User: The site I'm looking at poses a mixed chemical problem. Its centre is a greasy hollow lined with cysteines and aromatic side chains, but acidic residues sit along the rim, with a few basic ones among them. A binder has to fill the hollow without leaving charges stranded, and still satisfy the rim. The target is a GFA family protein from Sphingomonas, and the binder is a nanobody.
Target sequence: MTGGSCHCGTVRFTVPAPPVEVTECHCSICTKLGSLCCYYPPDQFAITQGEAELSIYQWGDRLLDFRFCSRCSAMIGWRIHPGLEEECYPGRVGAKVGVNARLIDGIDARTLPRRVIDGPPD
Starting nanobody: EVQLLESGGGLVQPGGSLRLSCAASGRTSRIHYIGWFRQAPGKGREFVATINWKGGSTYYGDSVKGRFTISRDNSKNTAYLQMNSLRAEDTAVYYCAARFIGFLDPDDPDNYSYWGQGTQVTVSS

Co-folded model of the target and the binder:
Amino acid sequence: MTGGSCHCGTVRFTVPAPPVEVTECHCSICTKLGSLCCYYPPDQFAITQGEAELSIYQWGDRLLDFRFCSRCSAMIGWRIHPGLEEECYPGRVGAKVGVNARLIDGIDARTLPRRVIDGPPD
Amino acid sequence: EVQLLESGGGLVQPGGSLRLSCAASGRTSRIHYIGWFRQAPGKGREFVATINWKGGSTYYGDSVKGRFTISRDNSKNTAYLQMNSLRAEDTAVYYCAARFIGFLDPDDPDNYSYWGQGTQVTVSS
């Protein structure tokens, strides 16, 4: 298990292992966030502290909740908005959450192999 | 939900060309990627190509780069795979796939939620 947190420590989470690569999304949201994304199955990502202190942001098609620490504004990751999972992943096969790898303990996400994607258009 | 229908497969000689089509219907406004994967007998699904349905960026597997071109016709909700300089190792069932989430890596088949039935491409003399 590998931990991660926002900057102020209010929100903490766990993942099974650190990522071996990150994805840089060039959509307007991720460009402004500066996030480096990695992915985990939803049942292998857990908020271990501060879940009630998360703020949610949605944009565009509103399929995803972007989740932030409400105190320090660090972007934790994204998830499929509750109730939309079956539409996005019929039978829940292959479902993912996005995690901001910059927040994962023990790694420097900037040094990992990086893939670039466009993401949703404006 | 989305339905995908492939067409254009067939038998072709080495060095030849084929064009595959993938017609999408249903909730096509939610699609962020339509791509192609292929599966030879006894093998897993191999990434071939994908196109960002809204932004137009393309991604190709190493084994097909320079020979295959993916494109989209927005007016027909159809993606195309132009396959040139075909080789025996390109023989496979080709599957069209679509997904709604735009923030995931484009080449992982687990990130695609909707799949067509497949069309056979056979390259032999």
């Amino acid at each position: 298990m590998t931990g991660g947190s926002c900057h102020c420590g209010t929100v903490r989470f766990t993942v099974p292992a650190p990522p071996v690569e990150v994805t840089e999304c060039h959509c307007s949201i991720c460009t402004k966030l500066g996030s480096l994304c990695c992915y985990y199955p939803p049942d292998q990502f857990a908020i271990t502290q501060g879940e009630a202190e998360l703020s949610i942001y949605q944009w565009g098609d509103r399929l995803l909740d972007f989740r932030f620490c409400s105190r320090c504004s660090a972007m934790i990751g994204w998830r499929i908005h509750p109730g939309l999972e079956e539409e996005c992943y019929p039978g829940r096969v292959g479902a993912k959450v996005g995690v901001n790898a910059r927040l994962i303990d023990g790694i420097d996400a900037r040094t990992l192999p990086r893939r670039v994607i466009d993401g949703p258009p404006d | 939900e989305v339905q995908l229908l492939e067409s254009g497969g067939g038998l072709v000689q080495p060095g030849g060309s084929l064009r595959l089509s993938c017609a999408a219907s249903g909730r096509t406004s939610r699609i962020h990627y339509i791509g192609w994967f292929r599966q030879a007998p006894g093998k897993g699904r191999e990434f071939v190509a994908t196109i960002n349905w809204k932004g137009g960026s393309t991604y190709y597997g190493d084994s097909v780069k320079g020979r295959f071109t993916i494109s989209r016709d927005n007016s027909k909700n159809t993606a195309y795979l132009q396959m040139n300089s075909l080789r025996a190792e390109d023989t496979a069932v080709y599957y069209c796939a679509a997904r709604f989430i735009g923030f995931l890596d484009p080449d992982d088949p687990d990130n695609y939620s909707y799949w067509g039935q497949g069309t056979q491409v056979t390259v032999s003399s």
How does the starting design meet that problem?

Advisor: Mostly through its third loop, CDR3. Numbering each chain sequentially, the binder's Phe103 fills the hollow, against target residues Cys25, Cys27, Cys30, Leu64, Phe66 and Trp78. Ile101 and Leu104 lie beside it. On the rim, the binder's Arg27 and Arg30 pair with the target's Glu87, its Asp105 and Asp107 pair with Arg115, and its CDR2 reaches the stretch from Asp118 to Pro121. Every structure and every verdict here is computed: it reports how a structure prediction model sees the interface, and nothing has been measured at the bench.

User: Take that design as the template. What about a variant with histidine 32 to tryptophan, lysine 54 to tyrosine and tyrosine 114 to isoleucine?

Advisor: In the template, His32 rests on the target's Pro120 and Lys54 on Pro121, while Tyr114 hydrogen-bonds to the backbone of Glu87 and lies against Pro90. Predicted binding is greatly reduced, so the template stays. The model no longer places any of the three new side chains reliably against the target. Isoleucine cannot make tyrosine's side-chain hydrogen bond, which may contribute, but three changes together leave the blame unassigned.

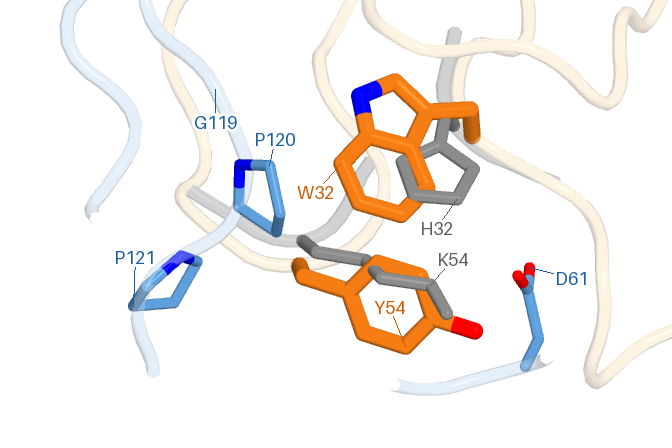
Close-up of histidine 32 to tryptophan and lysine 54 to tyrosine, with the old side chains gray, the new ones orange and target residues Asp61, Gly119, Pro120 and Pro121 blue. Each close-up shows one of several predicted models, with close polar atoms joined by dashes; only those that persist from model to model count as bonds in the text.

User: Next, a single change: aspartate 107 to glutamate, in CDR3.

Advisor: Asp107 forms a salt bridge with the target's Arg115. With glutamate, predicted affinity is essentially unchanged, and the template is kept. Glu107 makes the same salt bridge, although neighbouring Asp105 loses its hydrogen bond to Thr23. Probably the negative charge matters more here than the length of the side chain.

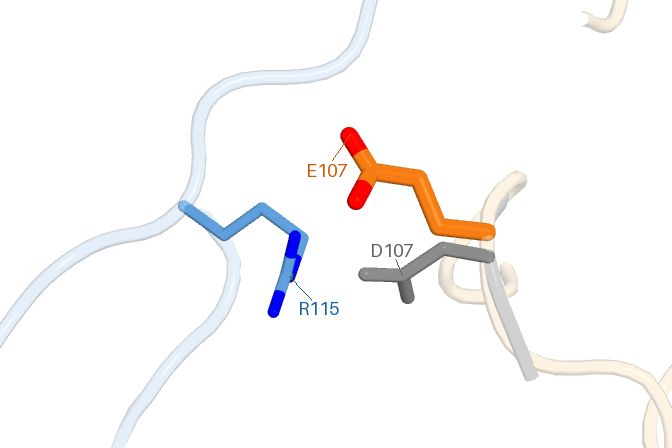
Close-up of aspartate 107 to glutamate beside the target's Arg115.

User: And asparagine 52 to arginine in CDR2, together with glycine 102 to arginine in CDR3?

Advisor: Asn52 hydrogen-bonds to the backbone of Gly119, and Gly102 only grazes Ile117, Gly119 and Pro120. This variant scores level with the template, which therefore stands. Arg52 gains a salt bridge with Asp118, while Arg102 still makes only slight contact. Phe103 loses its contact with Pro120. A plausible reading is that the new charge pairing is offset by what is given up, namely a hydrogen bond and some nonpolar contact.

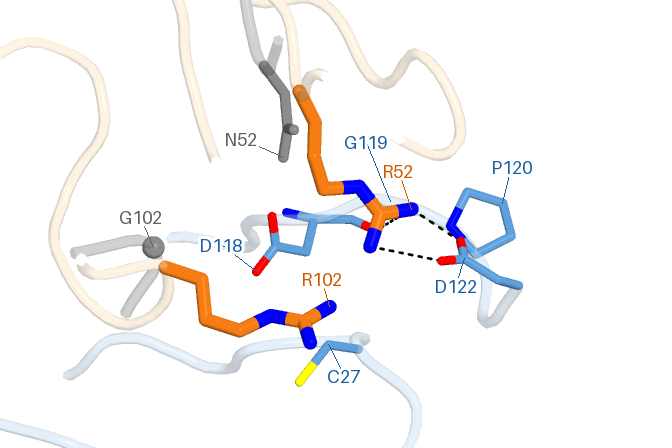
Close-up of asparagine 52 to arginine and glycine 102 to arginine, near target residues Cys27, Asp118, Gly119, Pro120 and Asp122.

User: Suppose two CDR1 residues become nonpolar: arginine 30 to methionine and histidine 32 to isoleucine.

Advisor: Arg30 touches Leu63 and forms a salt bridge with Glu87; His32 rests on Pro120. Predicted binding is unchanged, and the template carries on as before. Met30 lies against both Leu63 and Glu87, and Ile32 keeps the contact with Pro120. The salt bridge is gone at no visible predicted cost, perhaps because the nonpolar contacts survive.

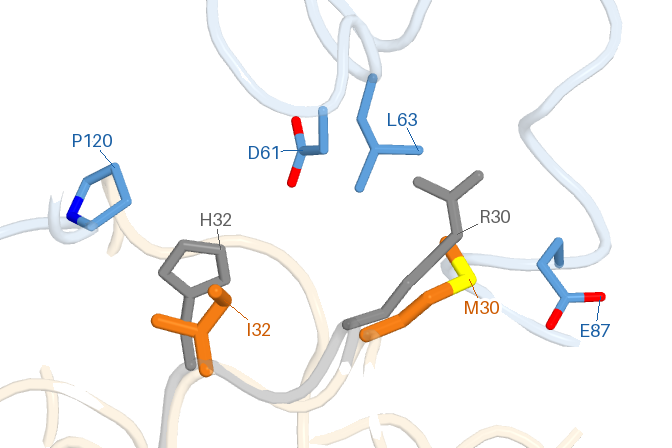
Close-up of arginine 30 to methionine and histidine 32 to isoleucine, near target residues Asp61, Leu63, Glu87 and Pro120.

User: Now phenylalanine 100 to alanine, by itself.

Advisor: Phe100 sits in CDR3 with its ring against Glu87. Predicted affinity falls, and the template is retained. Ala100 has only a faint contact with Cys88. As this is the only change, the loss belongs to it, and the likely cause is size: alanine is too small to replace the surface the ring covered.

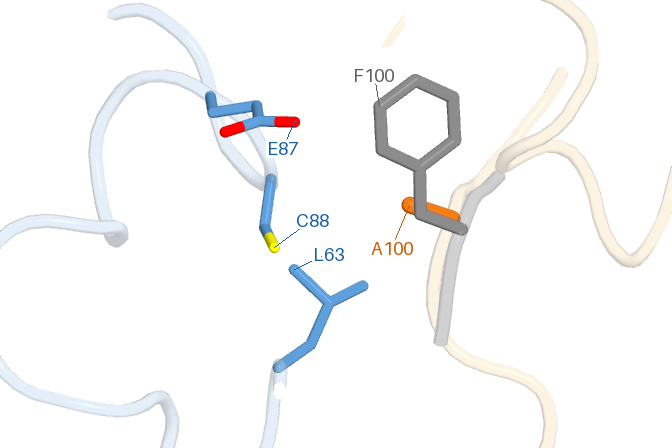
Close-up of phenylalanine 100 to alanine, near target residues Leu63, Glu87 and Cys88.

User: What if the hollow is emptied? This variant has phenylalanine 103 to glycine, with glycine 102 to arginine next to it.

Advisor: Phe103 has the broadest contact in the interface, and its backbone also hydrogen-bonds to Tyr39. Even so, the variant scores about level with the template, which is not replaced. Gly103 keeps the backbone hydrogen bond but none of the side-chain contacts. Arg102 now lies against Cys27 and Leu64 and forms a salt bridge with Asp122. That pairing may compensate for the missing ring, though the two changes were not tested apart.

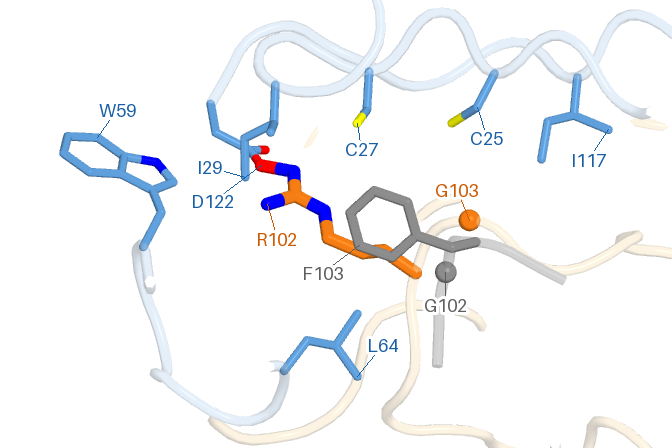
Close-up of phenylalanine 103 to glycine and glycine 102 to arginine, near target residues Cys25, Cys27, Leu64 and Asp122.

User: Serine 113 to aspartate, alone, near the end of CDR3?

Advisor: Ser113 hydrogen-bonds to the backbone of Cys88. With aspartate there, predicted binding drops severely, and the template remains in place. The model finds no dependable position for Asp113 at the interface. One likely reason is that the change puts a negative charge close to the target's acidic Glu87.

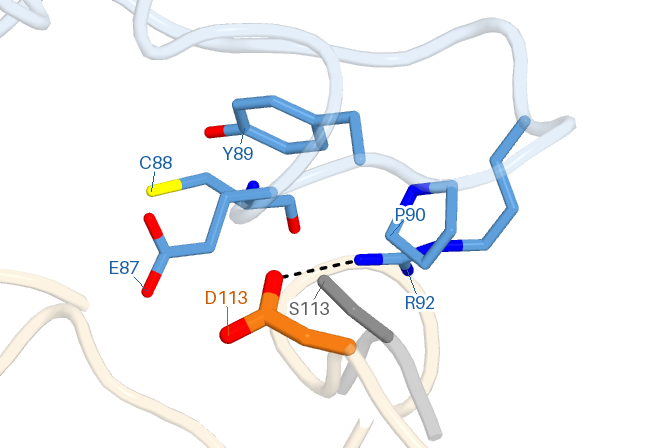
Close-up of serine 113 to aspartate, near target residues Glu87, Cys88, Tyr89, Pro90 and Arg92.

User: Then aspartate 105 to proline, also a single change.

Advisor: Asp105 has a divided role. It pairs with Arg115 and hydrogen-bonds to Thr23, yet it also lies near Glu21, which carries the same charge. With proline, predicted affinity rises, so this variant becomes the new template. Pro105 rests on Tyr39 and Arg115. The gain may come from removing the repulsion with Glu21, while Asp107 remains to pair with Arg115.

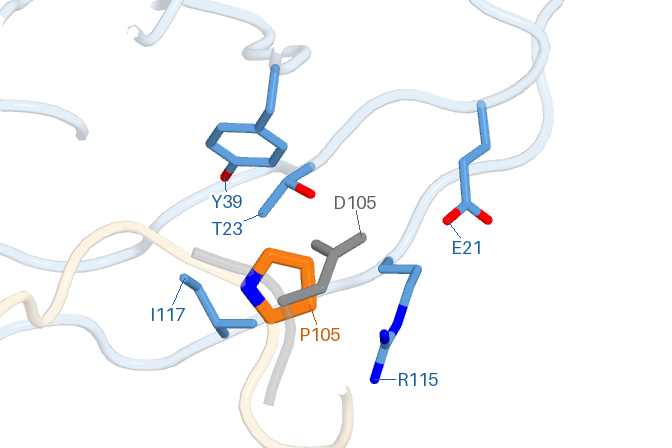
Close-up of aspartate 105 to proline, near target residues Glu21, Thr23, Tyr39 and Arg115.

User: With Pro105 in the template, consider phenylalanine 100 to glycine, phenylalanine 103 to leucine and proline 105 to glycine.

Advisor: Phe100 now covers Glu87 and Cys88, Phe103 fills the hollow, and Pro105 lies on Tyr39 and Arg115. The triple variant scores below the template, which holds. Gly100 and Gly105 make only marginal contact. Leu103 keeps Cys25, Leu64, Phe66, Trp78 and Pro120 but loses Cys27, Ile29 and Cys30. Lost side-chain surface is the simplest explanation, and it agrees with the result for alanine at 100, but the individual shares are unknown.

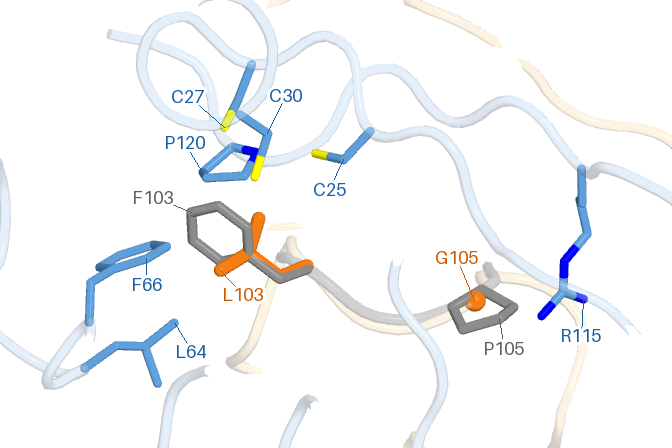
Close-up of phenylalanine 103 to leucine and proline 105 to glycine, near target residues Cys27, Cys30, Leu64, Phe66 and Arg115.

User: Tyrosine 114 comes up again, this time alone and changed to glutamate.

Advisor: Tyr114 still hydrogen-bonds to the backbone of Glu87 and rests on Pro90. The change to glutamate lowers predicted affinity, and the template is not updated. Glu114 loses the hydrogen bond and has just a slight contact with Pro90. The missing aromatic ring and hydrogen bond probably account for the drop, and a second acid near Glu87 is unlikely to help.

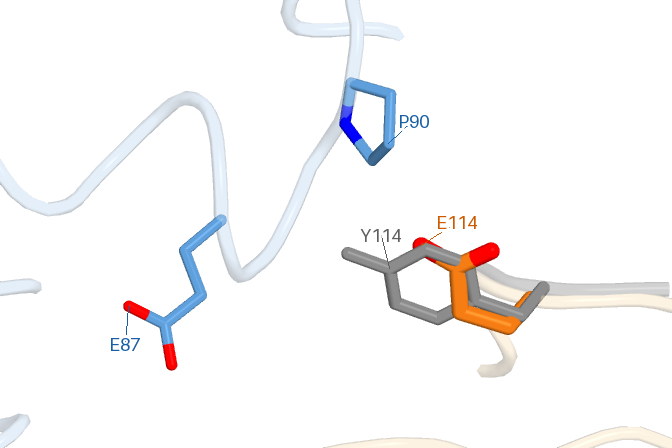
Close-up of tyrosine 114 to glutamate, near target residues Glu87 and Pro90.

User: Would a basic residue there do any better? The variant has tyrosine 114 to lysine, plus isoleucine 101 to tyrosine and phenylalanine 103 to leucine.

Advisor: Ile101 touches Leu63, Cys88 and Tyr89; Phe103 and Tyr114 are as described. Predicted binding is reduced, and the template is unaltered. Lys114 again has only weak contact with Pro90 and no hydrogen bond to Glu87, despite its opposite charge. Tyr101 shifts to Ile80 and Tyr89, and Leu103 covers less of the hollow. The result fits the idea that tyrosine's ring and hydrogen bond matter at 114, but it cannot prove it with three changes present.

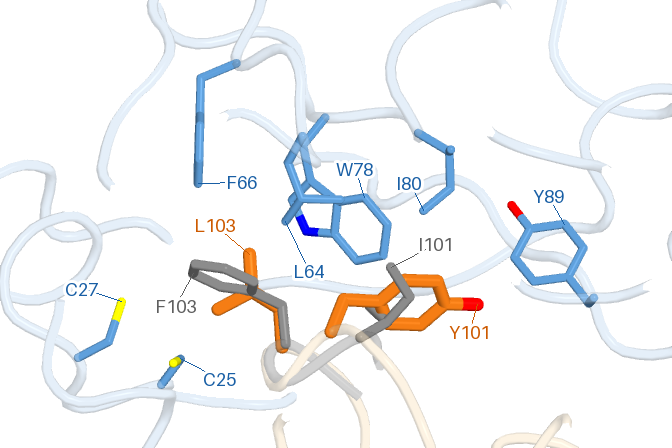
Close-up of isoleucine 101 to tyrosine and phenylalanine 103 to leucine, near target residues Cys25, Leu64, Trp78, Ile80 and Tyr89.

User: Moving to CDR2: glycine 55 to alanine with serine 57 to aspartate.

Advisor: Gly55 just reaches Pro121, and Ser57 hydrogen-bonds to Asp118. This variant, too, scores below the template, which stays. Ala55 gains a fuller contact with Pro121, but Asp57 now faces Asp118, acid against acid. That repulsion is the likelier culprit, although the pair was not separated.

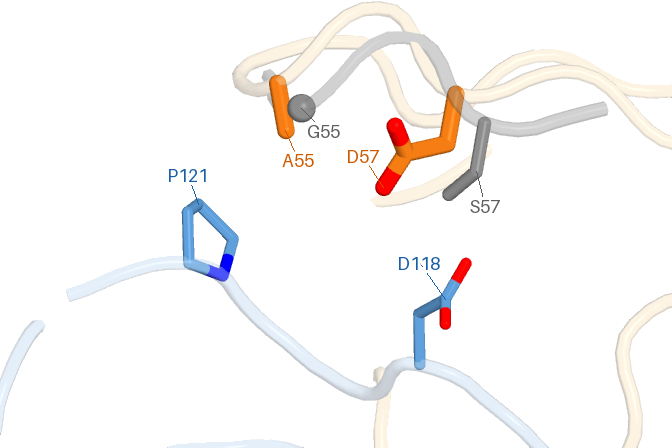
Close-up of serine 57 to aspartate and glycine 55 to alanine, near target residues Asp118 and Pro121.

User: Here is a more scattered set: arginine 27 to proline, isoleucine 101 to lysine and aspartate 110 to serine.

Advisor: Arg27 pairs with Glu87, Ile101 lies in the nonpolar region by Leu63, Cys88 and Tyr89, and Asp110 is on the edge of contact with Tyr89, Gly94 and Lys96. Predicted affinity falls a long way, and the template survives. Pro27 has no lasting contact, and Lys101 has only a trace of one with Leu64, whereas Ser110 gains a hydrogen bond to Lys96. A charged lysine in place of isoleucine in a greasy spot is a reasonable suspect, but not an isolated one.

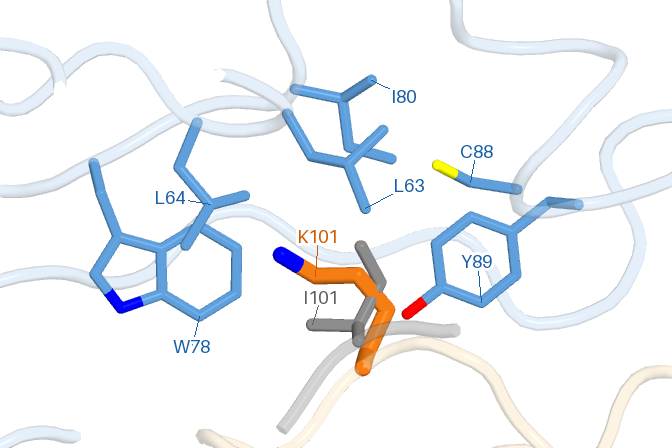
Close-up of isoleucine 101 to lysine, near target residues Leu63, Leu64, Trp78, Cys88 and Tyr89.

User: Next, nonpolar swaps within CDR3: phenylalanine 103 to isoleucine, leucine 104 to phenylalanine and serine 113 to methionine.

Advisor: Phe103 occupies the hollow, Leu104 touches Tyr39, Trp78 and Lys96, and Ser113 hydrogen-bonds to the backbone of Cys88. Predicted binding is weaker, so nothing is carried forward. Ile103 keeps only Cys25, Leu64 and Trp78 by its side chain. Phe104 adds Tyr89 to its contacts, and Met113 touches Cys88, Tyr89 and Pro90 but cannot replace serine's hydrogen bond. Extra greasy contact evidently does not make up for the losses, whichever of them matters most.

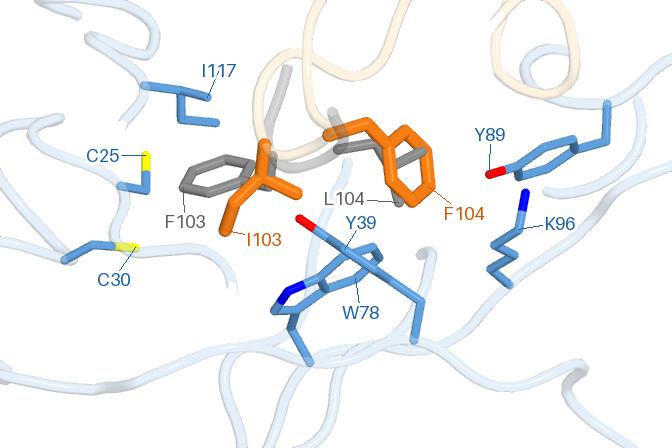
Close-up of phenylalanine 103 to isoleucine and leucine 104 to phenylalanine, near target residues Cys25, Tyr39, Trp78, Tyr89 and Lys96.

User: What about more polar side chains: histidine 32 to asparagine and phenylalanine 103 to histidine?

Advisor: His32 rests on Pro120, and Phe103 is the ring in the hollow. Predicted binding is improved, and this variant becomes the template. Asn32 makes light contact with Asp61 and Pro120. His103 keeps Cys27, Leu64, Phe66, Trp78, Pro120 and the backbone hydrogen bond to Tyr39, but gives up Cys25, Ile29 and Cys30. Histidine is still aromatic, unlike leucine or isoleucine, which may help it suit the hollow. The contacts themselves, fewer than before, do not explain the gain, and the two changes are not separated.

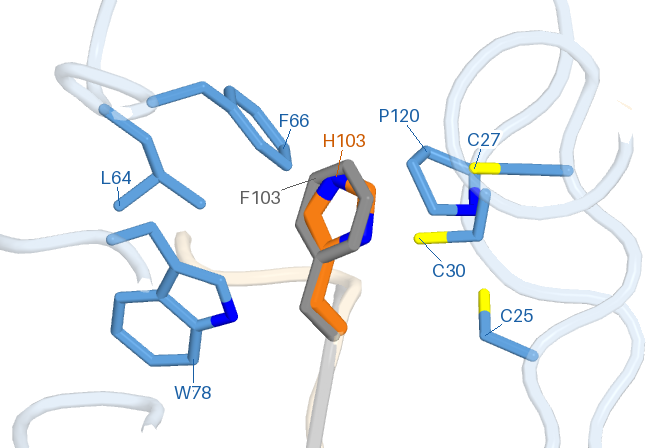
Close-up of phenylalanine 103 to histidine, near target residues Cys27, Leu64, Phe66, Trp78 and Pro120.

User: Starting from Asn32, His103 and Pro105, then: serine 29 to aspartate, arginine 30 to tyrosine and glycine 55 to arginine.

Advisor: Ser29 has no stable contact, Arg30 touches Leu63 and pairs with Glu87, and Gly55 grazes Pro121. The variant comes out even with the template, which is kept. Arg55 hydrogen-bonds to the backbone of Asp118, Gly119 and Pro120 and forms a salt bridge with Asp122. Tyr30 lies on Leu63 and Glu87, while Asp29 still touches nothing steadily. Arg27 loses its salt bridge with Glu87, so gains and losses in charge pairing may roughly cancel.

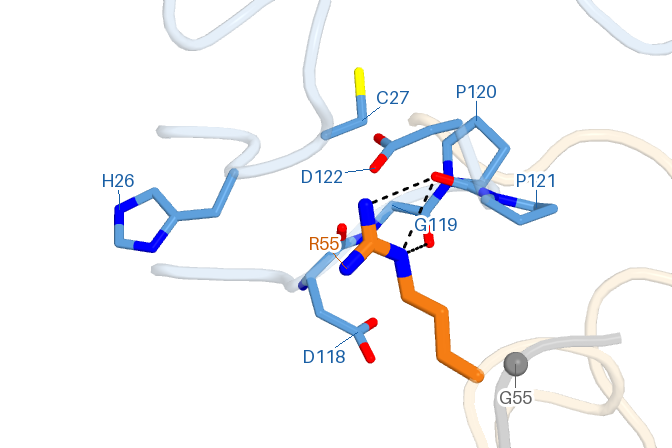
Close-up of glycine 55 to arginine, near target residues Asp118, Gly119, Pro120, Pro121 and Asp122.

User: Keep tyrosine at 30 and arginine at 55, leave serine 29 alone, and add proline 106 to tyrosine?

Advisor: Pro106 has only slight contact with Arg115 and Ile117. Predicted affinity again shows no real change, and the template stays where it is. Arg55 repeats its backbone hydrogen bonds, Tyr30 reaches Asp61, Leu63 and Glu87, and Tyr106 lies on Ile117. Tyr33 and Asn52 also gain hydrogen bonds to Asp118. The contacts look richer, and they do not explain why the prediction fails to move.

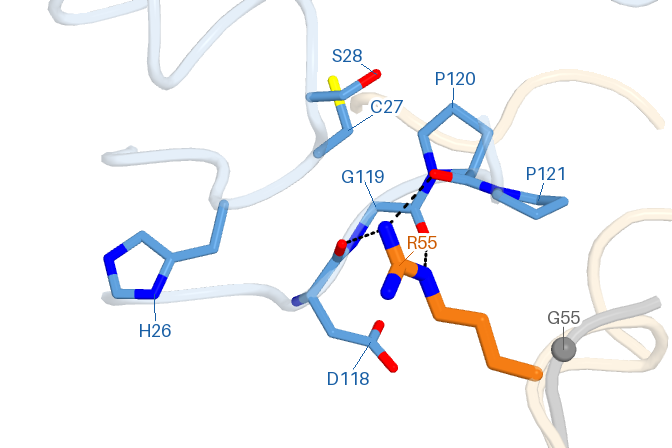
Close-up of glycine 55 to arginine, near target residues Asp118, Gly119, Pro120 and Pro121.

User: And the same pair, arginine 30 to tyrosine and glycine 55 to arginine, but with arginine 99 to leucine as the third change?

Advisor: Arg99, at the start of CDR3, has no steady contact with the target in the template. This variant scores far above the template and takes its place. Leu99 just meets Tyr89. Tyr30 and Arg55 behave much as before, and Tyr33 and Asn52 again hydrogen-bond to Asp118, although Arg27 loses its salt bridge with Glu87. Leucine 99 is what sets this variant apart from the previous two, so removing an unpaired positive charge may help. Its few contacts do not account for so large a gain, and it was never tried alone.

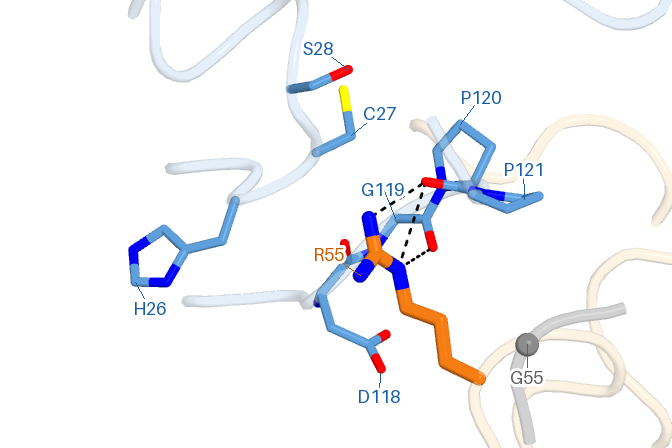
Close-up of glycine 55 to arginine, near target residues Asp118, Gly119, Pro120 and Pro121, in the variant that also carries tyrosine 30 and leucine 99.

User: Which design stands highest overall, and what does it carry?

Advisor: That last variant does, and it also scores far above the starting design. It differs from the start at six positions: Tyr30, Asn32, Arg55, Leu99, His103 and Pro105.
Final nanobody: EVQLLESGGGLVQPGGSLRLSCAASGRTSYINYIGWFRQAPGKGREFVATINWKRGSTYYGDSVKGRFTISRDNSKNTAYLQMNSLRAEDTAVYYCAALFIGHLPPDDPDNYSYWGQGTQVTVSS

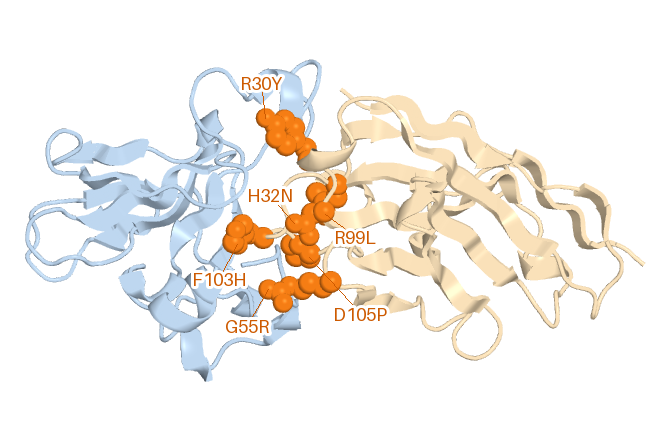
The whole final complex, with the target pale blue, the binder pale orange and the side chains that differ from the start shown as orange spheres.

User: So what does this target want from a binder?

Advisor: The predictions favor a CDR3 that covers the greasy centre with well-chosen side chains. Position 100 wants a large aromatic: alanine alone lowers the prediction. Position 101 appears to want a compact nonpolar residue such as isoleucine, since the variants with tyrosine or lysine do worse, though always in company. At 103, an aromatic ring looks best. Histidine is in an improved variant, while leucine and isoleucine appear only in weaker ones. Glycine held level beside Arg102, so the ring is not strictly essential. Leu104 is best left as it is, on thin evidence.

The rim wants hydrogen bonds and matched charge. Ser113 and Tyr114 both bond to the target's backbone, and no replacement tried at either position does well. An acid at 107 suits Arg115, whether aspartate or glutamate, while proline serves better than aspartate at 105, near Glu21. In CDR2, the acidic patch at Asp118 and Asp122 suits polar or basic side chains: Ser57, Asn52 or arginine at 52, and arginine at 55, whose own share in the final gain is unsettled. Positions 30 and 32 tolerate several side chains.

What to avoid is clearest for acids facing acids: aspartate at 113 and glutamate at 114 hurt on their own, and aspartate at 57 probably does too. It also seems unwise to shrink Phe100, or to put a charge at 101. Leucine at 99 is promising, but the reason is still open.